Interviewer: What surface does this antibody Fv cover on its target, a Trigger factor C-terminal domain-containing protein from Candidatus Moranbacteria?

The target reads: MALDQEALKKELIEAFHLEDVPEDKQEMLLAKIGESLMKRIFLETMEKMGDDGVKEYEALLEKEPTQETIEVFLESKIPGYNIFIRGVVTKFKEEMVEGAK

The starting Fv reads: VH: QITLKESGPTLVKPTQTLTLTCTVSGFSRLGLLGHWIRQPPGKALEWLGVIFTPRIKGYNAAFMSRLTITKDNSKNQVVLTMNNMDPVDTATYYCAREDVSVFALQYWGQGTLVTVSS VL: DIQMTQSPSSLSASVGDRVTITCKASQDVLKSLAWYQQKPGKAPKLLIYDAKNLHTGVPDRFSGSGYGTDFTFTISSLQPEDIATYFCQQDSFLSSTFGQGTKLEIK

Backbone model:
């Protein structure tokens, strides 16, 4: 999974208006936001793969695959997986900013 | 229609190991995102843990030394194992599933009573 | 670990009253807070997710608000069938915590 972590971090700081938040609190908030985002990505990926795809994915994970093997598998199940992930991040960001209002 | 059912009810003796099985009917991807929660008689809900995949699990820190959650996808089951049971562990145990669209526990089993006594 | 504190622990109100229950998180949980209703002898039922969103089929007299650490659950006009215990829950990727519950009785 290839997210540009520094670009994403900057994007989240701007979206959640964290520019003036002290650095230690900023890191705590980014960690919480990151946990929520990872859950969203994971569940959206499971939904997109469907029941059979998820069963195959779980069987793959039991073999302790390399990251490269996982990425090949995900791309095979979701063509253009990087584009799919960016769509999830965009939707997540919009939903979380709206919820803060 | 998705339904969840816990095995039991169960009587165990102190120090024994509890094993509970949650079976999903009306097959759904939600059967892959299993939570276990318990409620001692007259007391609050206590979250025990969650399993997303066999490799991605989370446990309540208070129980993690004696708690294991696993899945058996061939049987559409999520299994709770809790070692070294004590009378204070007497409770109704629930399995529950998280709905992807709402990120909350939409589906609950009816609960199963676990009694720990000599 | 995140602690969830509900207030009050119990309350008694009349049919038609506005009822308010609060839930406070020990750390920022963003909008990741749900409210559940549990009637005696039954499993909990989801009412509200993401702090303010009504789950399908839940009457609109139920509402929620809040963000971060301070959350509020409201029943705008209490009905007899609302006798229950109400729980808040914070949710994160591999962790979750319930509040201690608020027992609601009708006078």
């Amino acid at each position: 999974m290839a997210l540009d972590q520094e670009a994403l971090k900057k994007e989240l700081i701007e979206a959640f208006h964290l520019e003036d938040v002290p650095e230690d609190k900023q890191e705590m908030l980014l960690a919480k936001i990151g946990e929520s985002l990872m859950k969203r990505i994971f569940l959206e990926t499971m939904e997109k793969m469907g029941d059979d795809g998820v069963k195959e994915y779980e069987a793959l994970l039991e073999k302790e695959p390399t990251q490269e093997t996982i990425e090949v598998f995900l791309e095979s199940k979701i063509p253009g997986y990087n584009i799919f992930i960016r769509g999830v991040v965009t939707k997540f960001k919009e939903e979380m900013v709206e919820g803060a209002k | 229609q998705i339904t969840l059912k816990e095995s039991g009810p169960t009587l165990v003796k102190p120090t024994q190991t509890l094993t509970l099985t949650c079976t999903v009917s009306g097959f759904s991807r939600l059967g892959l995102l299993g939570h276990w929660i318990r409620q001692p008689p007259g007391k609050a809900l206590e979250w025990l843990g969650v399993i997303f995949t066999p490799r991605i699990k989370g446990y309540n820190a208070a129980f993690m030394s004696r708690l294991t959650i696993t899945k058996d996808n061939s049987k559409n089951q999520v299994v709770l194992t809790m070692n070294n049971m004590d009378p204070v562990d007497t409770a109704t145990y629930y399995c529950a599933r998280e709905d992807v669209s709402v990120f909350a526990l939409q589906y609950w089993g009816q609960g199963t009573l676990v009694t720990v006594s000599s | 670990d995140i602690q969830m504190t509900q207030s009050p622990s119990s309350l008694s109100a009349s049919v038609g009253d506005r009822v308010t229950i609060t839930c406070k998180a020990s750390q920022d949980v963003l909008k990741s807070l749900a409210w559940y209703q549990q009637k005696p002898g039954k499993a909990p039922k989801l009412l509200i997710y993401d702090a303010k969103n009504l789950h399908t089929g839940v009457p609109d007299r139920f509402s929620g608000s809040g963000y971060g650490t301070d959350f509020t659950f409201t029943i705008s006009s209490l009905q007899p069938e609302d006798i229950a215990t109400y729980f808040c829950q914070q949710d994160s990727f591999l962790s979750s915590t319930f509040g201690q519950g608020t027992k609601l009785e009708i006078k």

Designer: A mostly helical surface, where hydrophobic F42 and L43 lie between basic K39 and R40 and acidic E47, D51 and E58. All structures and binding effects here are computed, not measured. Antibody residues carry HC or LC for heavy or light chain, target residues have no prefix, and each chain is numbered sequentially.

Interviewer: What happens with HC F27→E, LC D28→L and LC F93→D?

Designer: Predicted affinity decreases sharply, so the start remains the baseline. Originally HC F27 touches D51, LC D28 touches L29, and LC F93 lies against M38, K39 and F42. The mutant cannot be placed reliably, leaving the cause open.

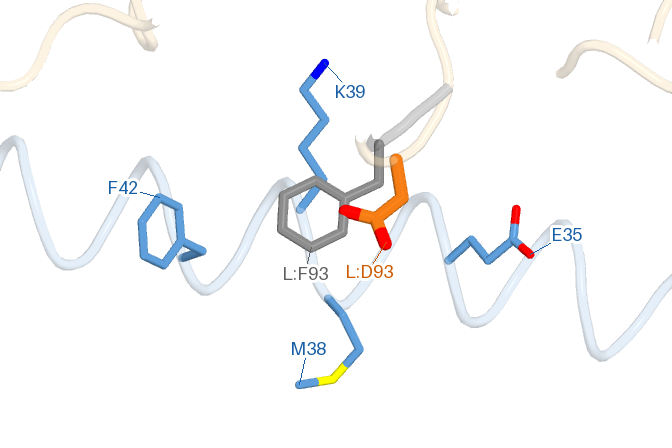
LC F93→D beside E35, M38, K39 and F42, with the old side chain gray, the new one orange and target residues blue. The close-ups each come from a single predicted structure, whose polar contacts are dashed; only those that persist from model to model count as bonds in the text.

Interviewer: And HC T53→D alone?

Designer: The modelled interaction gets much stronger, and this becomes the baseline. In CDR-H2, threonine contacts F42, E58 and L61, whereas aspartate keeps only L61. Elsewhere, HC L30 gains L43 and E47. The benefit belongs to this change, but its own contacts don't explain it; the loops may settle differently.

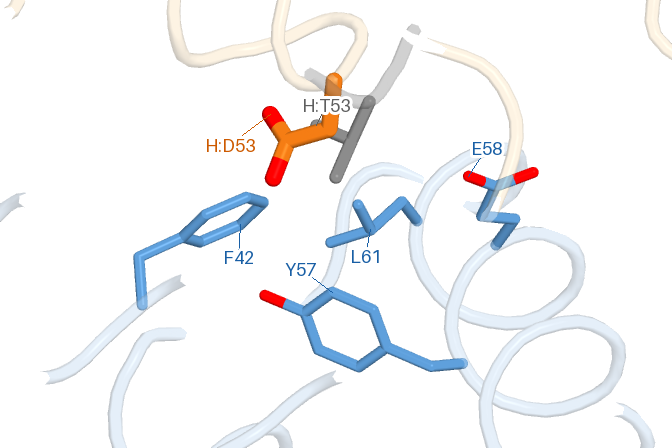
HC T53→D near F42, Y57, E58 and L61.

Interviewer: How about HC F52→I, HC F103→I and LC K31→N?

Designer: That mutant ranks far lower. HC F52 spans K39, F42 and L43, while the smaller isoleucine reaches only F42. LC N31 keeps M96 but lacks lysine's hydrogen bond to the E95 backbone. HC I103 keeps R40 and adds K39. The losses may outweigh that gain.

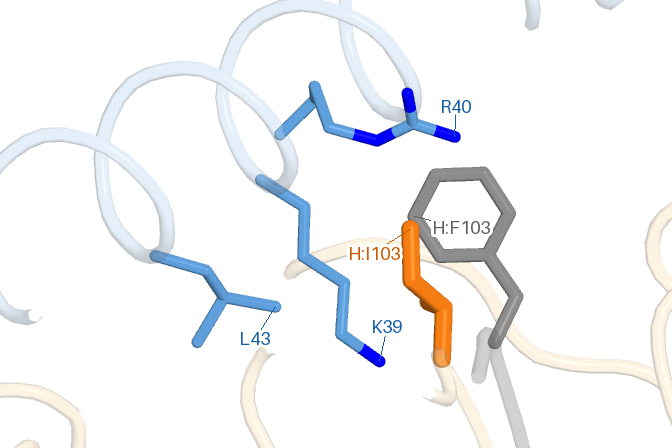
HC F103→I with K39, R40 and L43.

Interviewer: What do HC D53→V and LC K31→Y do?

Designer: They are expected to reduce affinity greatly. Valine trades L61 for F42, M46 and E58. In CDR-L1, tyrosine lies against E95, M96 and G99 without the backbone hydrogen bond. Extra packing apparently cannot replace what one or both charged residues provide.

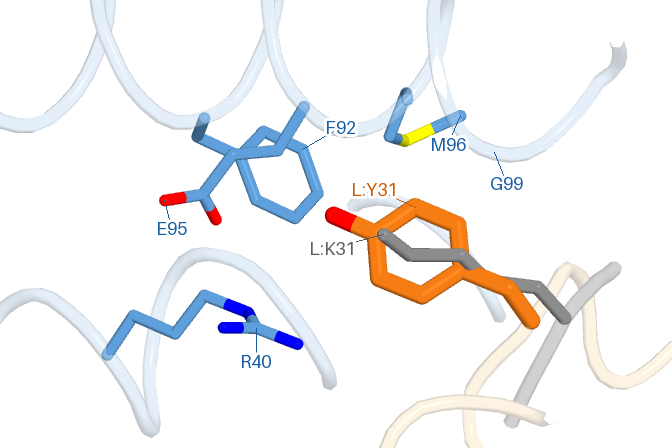
LC K31→Y among R40, E95, M96 and G99.

Interviewer: And HC D53→L with HC V100→Y?

Designer: It is a much poorer predicted binder. Leucine leaves L61 for F42, Y57 and E58. In CDR-H3, tyrosine keeps valine's L43 and E47 contacts but loses E44. Both hydrophobic replacements of HC D53 fare badly, suggesting a preference for aspartate, though neither comes alone.

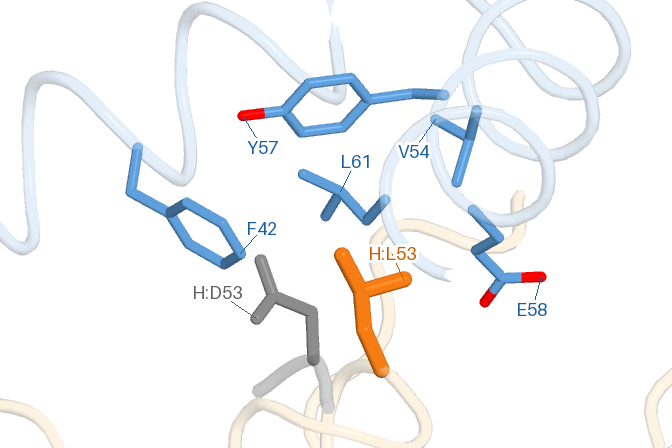
HC D53→L beside F42, Y57, E58 and L61.

Interviewer: What about HC F52→P, HC V100→S and LC L94→Y?

Designer: The modelled interaction gets weaker. Proline retains only F42 of the ring's partners. Serine hydrogen-bonds to E47 but gives up E44, and tyrosine reaches E35 where leucine has no lasting contact. These additions may not repay the lost packing.

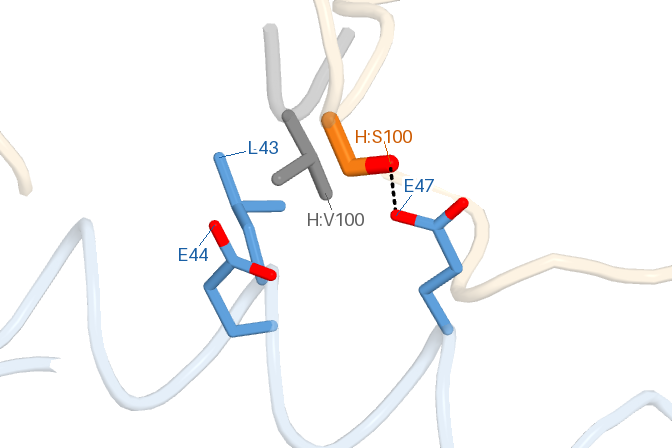
HC V100→S with L43, E44 and E47.

Interviewer: How does HC F52→I fare with LC F93→L?

Designer: Predicted affinity decreases steeply. HC I52 again loses K39 and L43, while the CDR-L3 leucine keeps K39 but loses E35 and M38. Removing both rings plausibly leaves this helix too thinly covered.

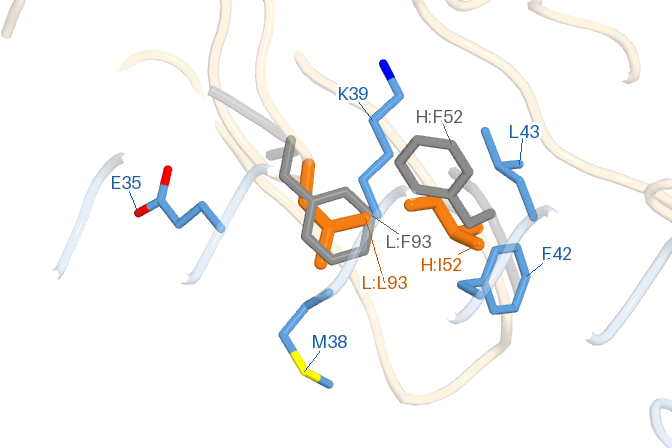
LC F93→L and HC F52→I along E35, M38, K39, F42 and L43.

Interviewer: And HC L32→Y with HC F103→I?

Designer: This mutant ranks higher, and both changes join the baseline. HC I103 contacts K39, R40 and L43, where phenylalanine meets only R40, so a branched aliphatic chain may fit better. HC L32 only grazes E58, and its replacement has no stable partner. Nearby, HC L30 shifts from L43 and E47 to D51 and K55. Either change could be responsible.

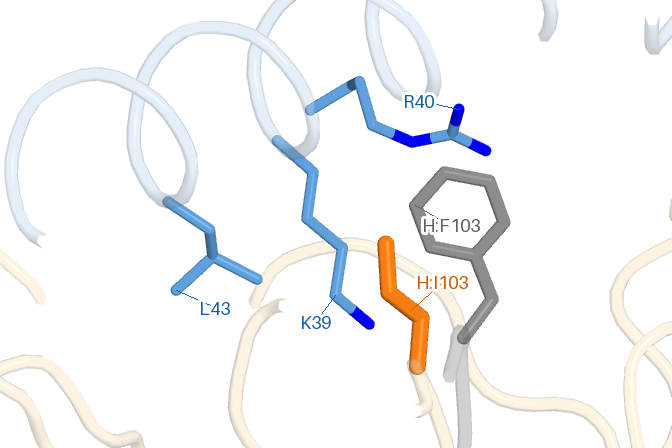
HC F103→I against K39, R40 and L43.

Interviewer: What follows from HC L30→A and HC E98→D?

Designer: The modelled interaction gets far weaker. In CDR-H1, alanine preserves the backbone hydrogen bond to D51 and touches G50, but loses K55. In CDR-H3, aspartate still forms glutamate's salt bridge with K39. Both side chains are shorter, so reach may matter even where bonds survive.

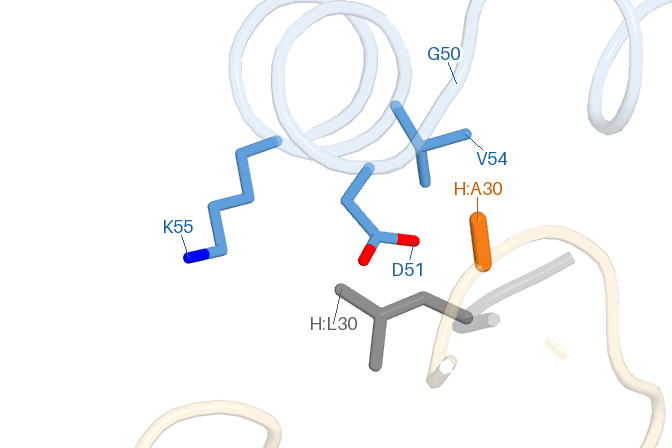
HC L30→A near G50, D51, V54 and K55.

Interviewer: And HC S28→Y plus HC R29→E?

Designer: That pair ranks far below the baseline. HC R29 forms a salt bridge with E47 and hydrogen-bonds to its backbone. Glutamate loses both, although its own backbone bonds to D51. HC position 28 only brushes D51 either way. Placing a negative charge beside this acidic patch is the likelier problem.

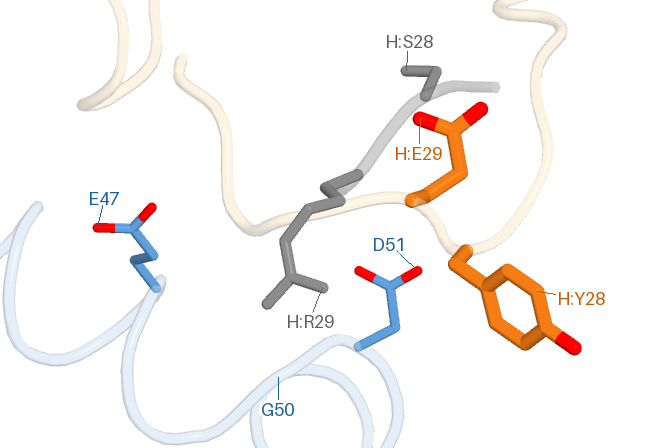
HC R29→E and HC S28→Y by E47, G50 and D51.

Interviewer: What about HC L33→W, LC K31→R and LC D91→S?

Designer: They are expected to reduce affinity severely. In the baseline, HC L33 contacts L43, while LC K31 and LC D91 form salt bridges with E95 and K39 respectively. No dependable bound arrangement emerges for the mutant, so crowding by tryptophan or a missing charge pair are only guesses.

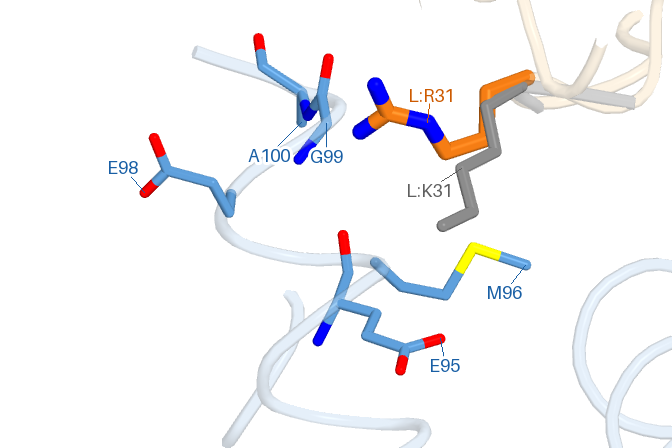
LC K31→R laid onto the baseline's pose, near E95, M96, E98 and G99.

Interviewer: And HC L33→I, LC S32→E and LC F93→L?

Designer: Predicted affinity increases, and all three enter the baseline. LC S32 merely skims S36, but the longer glutamate hydrogen-bonds to it and forms a salt bridge with the target's K32. HC I33 adds K39 and F42 to L43. LC L93 releases F42 but keeps E35, M38 and K39. Charge pairing and broader packing may both help, though no change is isolated.

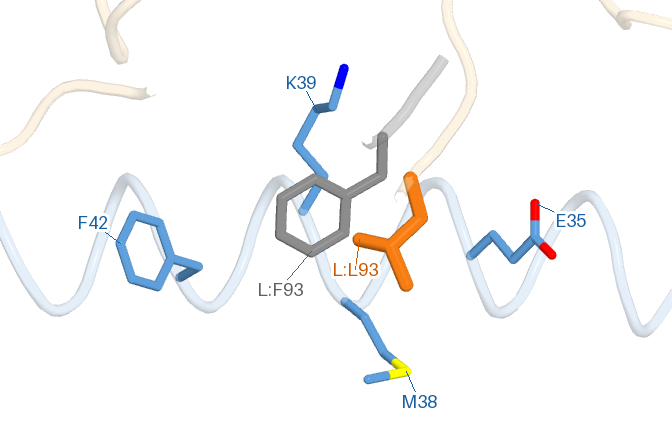
LC F93→L beside E35, M38, K39 and F42.

Interviewer: How do HC F52→D and LC L30→S compare?

Designer: They make a far poorer predicted binder. Beforehand, HC F52 rests on K39 and F42, and LC L30 on K32, I33 and M96. Small polar groups probably sacrifice that hydrophobic packing, but the mutant's placement is too uncertain to show it.

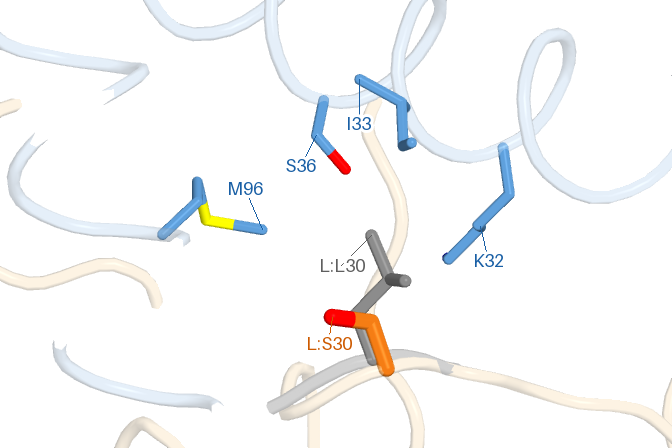
LC L30→S laid onto the baseline's pose, near K32, I33, S36 and M96.

Interviewer: What about HC F52→W, HC D99→V and HC V100→K?

Designer: The modelled interaction gets much weaker. Tryptophan adds M38, and HC position 99 hardly meets L43 before or after. Lysine gains a salt bridge with E44 but loses valine's L43 contact. Elsewhere, hydrogen bonds from HC R29 to E47 and HC N73 to E58 disappear, so the bulkier residues may disturb the fit.

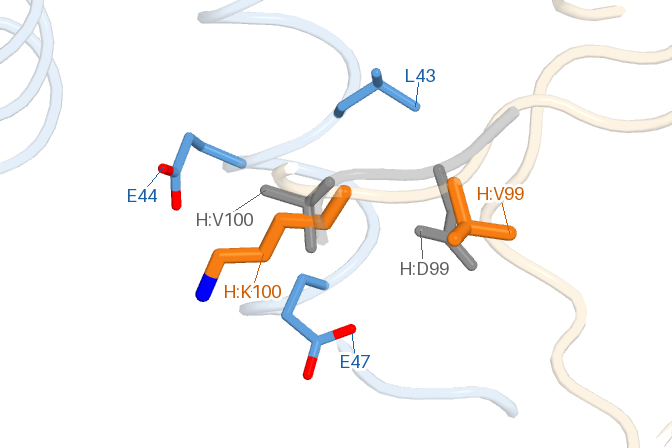
HC V100→K and HC D99→V with L43, E44 and E47.

Interviewer: And LC S92→M?

Designer: Predicted affinity is essentially unchanged, so the baseline keeps serine. Methionine lies against K32 and E35, and the backbone hydrogen bond to K39 passes from LC S92 to LC D91. LC E32 loses its salt bridge, so gains and losses may cancel.

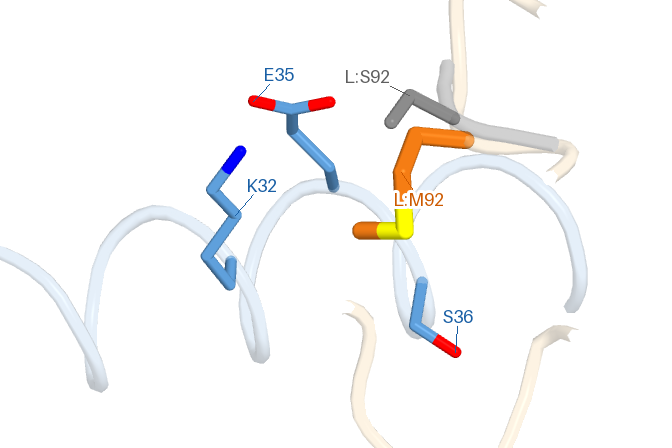
LC S92→M near K32, E35 and S36.

Interviewer: Which design ranks highest overall?

Designer: The one carrying HC L32→Y, HC L33→I, HC T53→D, HC F103→I, LC S32→E and LC F93→L. It is a far better predicted binder than the start, with a confidently modelled interface.

Its sequence is: VH: QITLKESGPTLVKPTQTLTLTCTVSGFSRLGYIGHWIRQPPGKALEWLGVIFDPRIKGYNAAFMSRLTITKDNSKNQVVLTMNNMDPVDTATYYCAREDVSVIALQYWGQGTLVTVSS VL: DIQMTQSPSSLSASVGDRVTITCKASQDVLKELAWYQQKPGKAPKLLIYDAKNLHTGVPDRFSGSGYGTDFTFTISSLQPEDIATYFCQQDSLLSSTFGQGTKLEIK

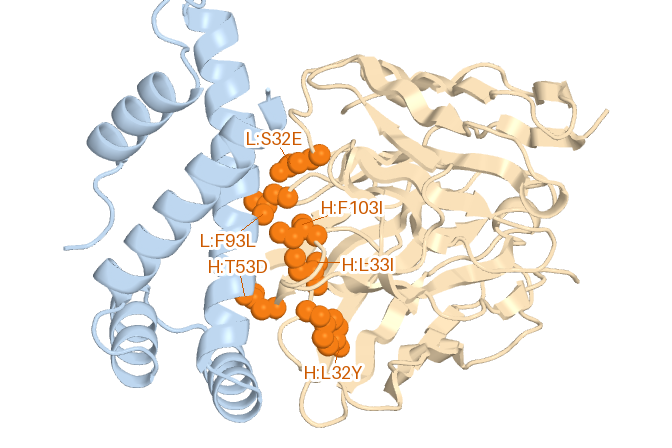
The whole final complex, target pale blue and binder pale orange, with side chains that differ from the start as orange spheres.

Interviewer: So what does this target want from a binder?

Designer: The predictions favor hydrophobic cover from M38 to L43: phenylalanine at HC 52, with medium aliphatic side chains at HC 33, HC 100, HC 103 and LC 93. Leucines at HC 30 and LC 30 cover the flanks. They also favor complementary charges, with HC E98 and LC D91 at K39, LC E32 at K32, HC R29 by E47 and D51, and LC K31 by E95. Aspartate at HC 53 has the clearest individual support.

They disfavor mutants that replace HC F52, make HC 53 hydrophobic, reverse the charge of HC R29, shorten the flanking leucines, or put bulky or polar residues at HC 100. Those warnings come from combined changes, so each is tentative on its own.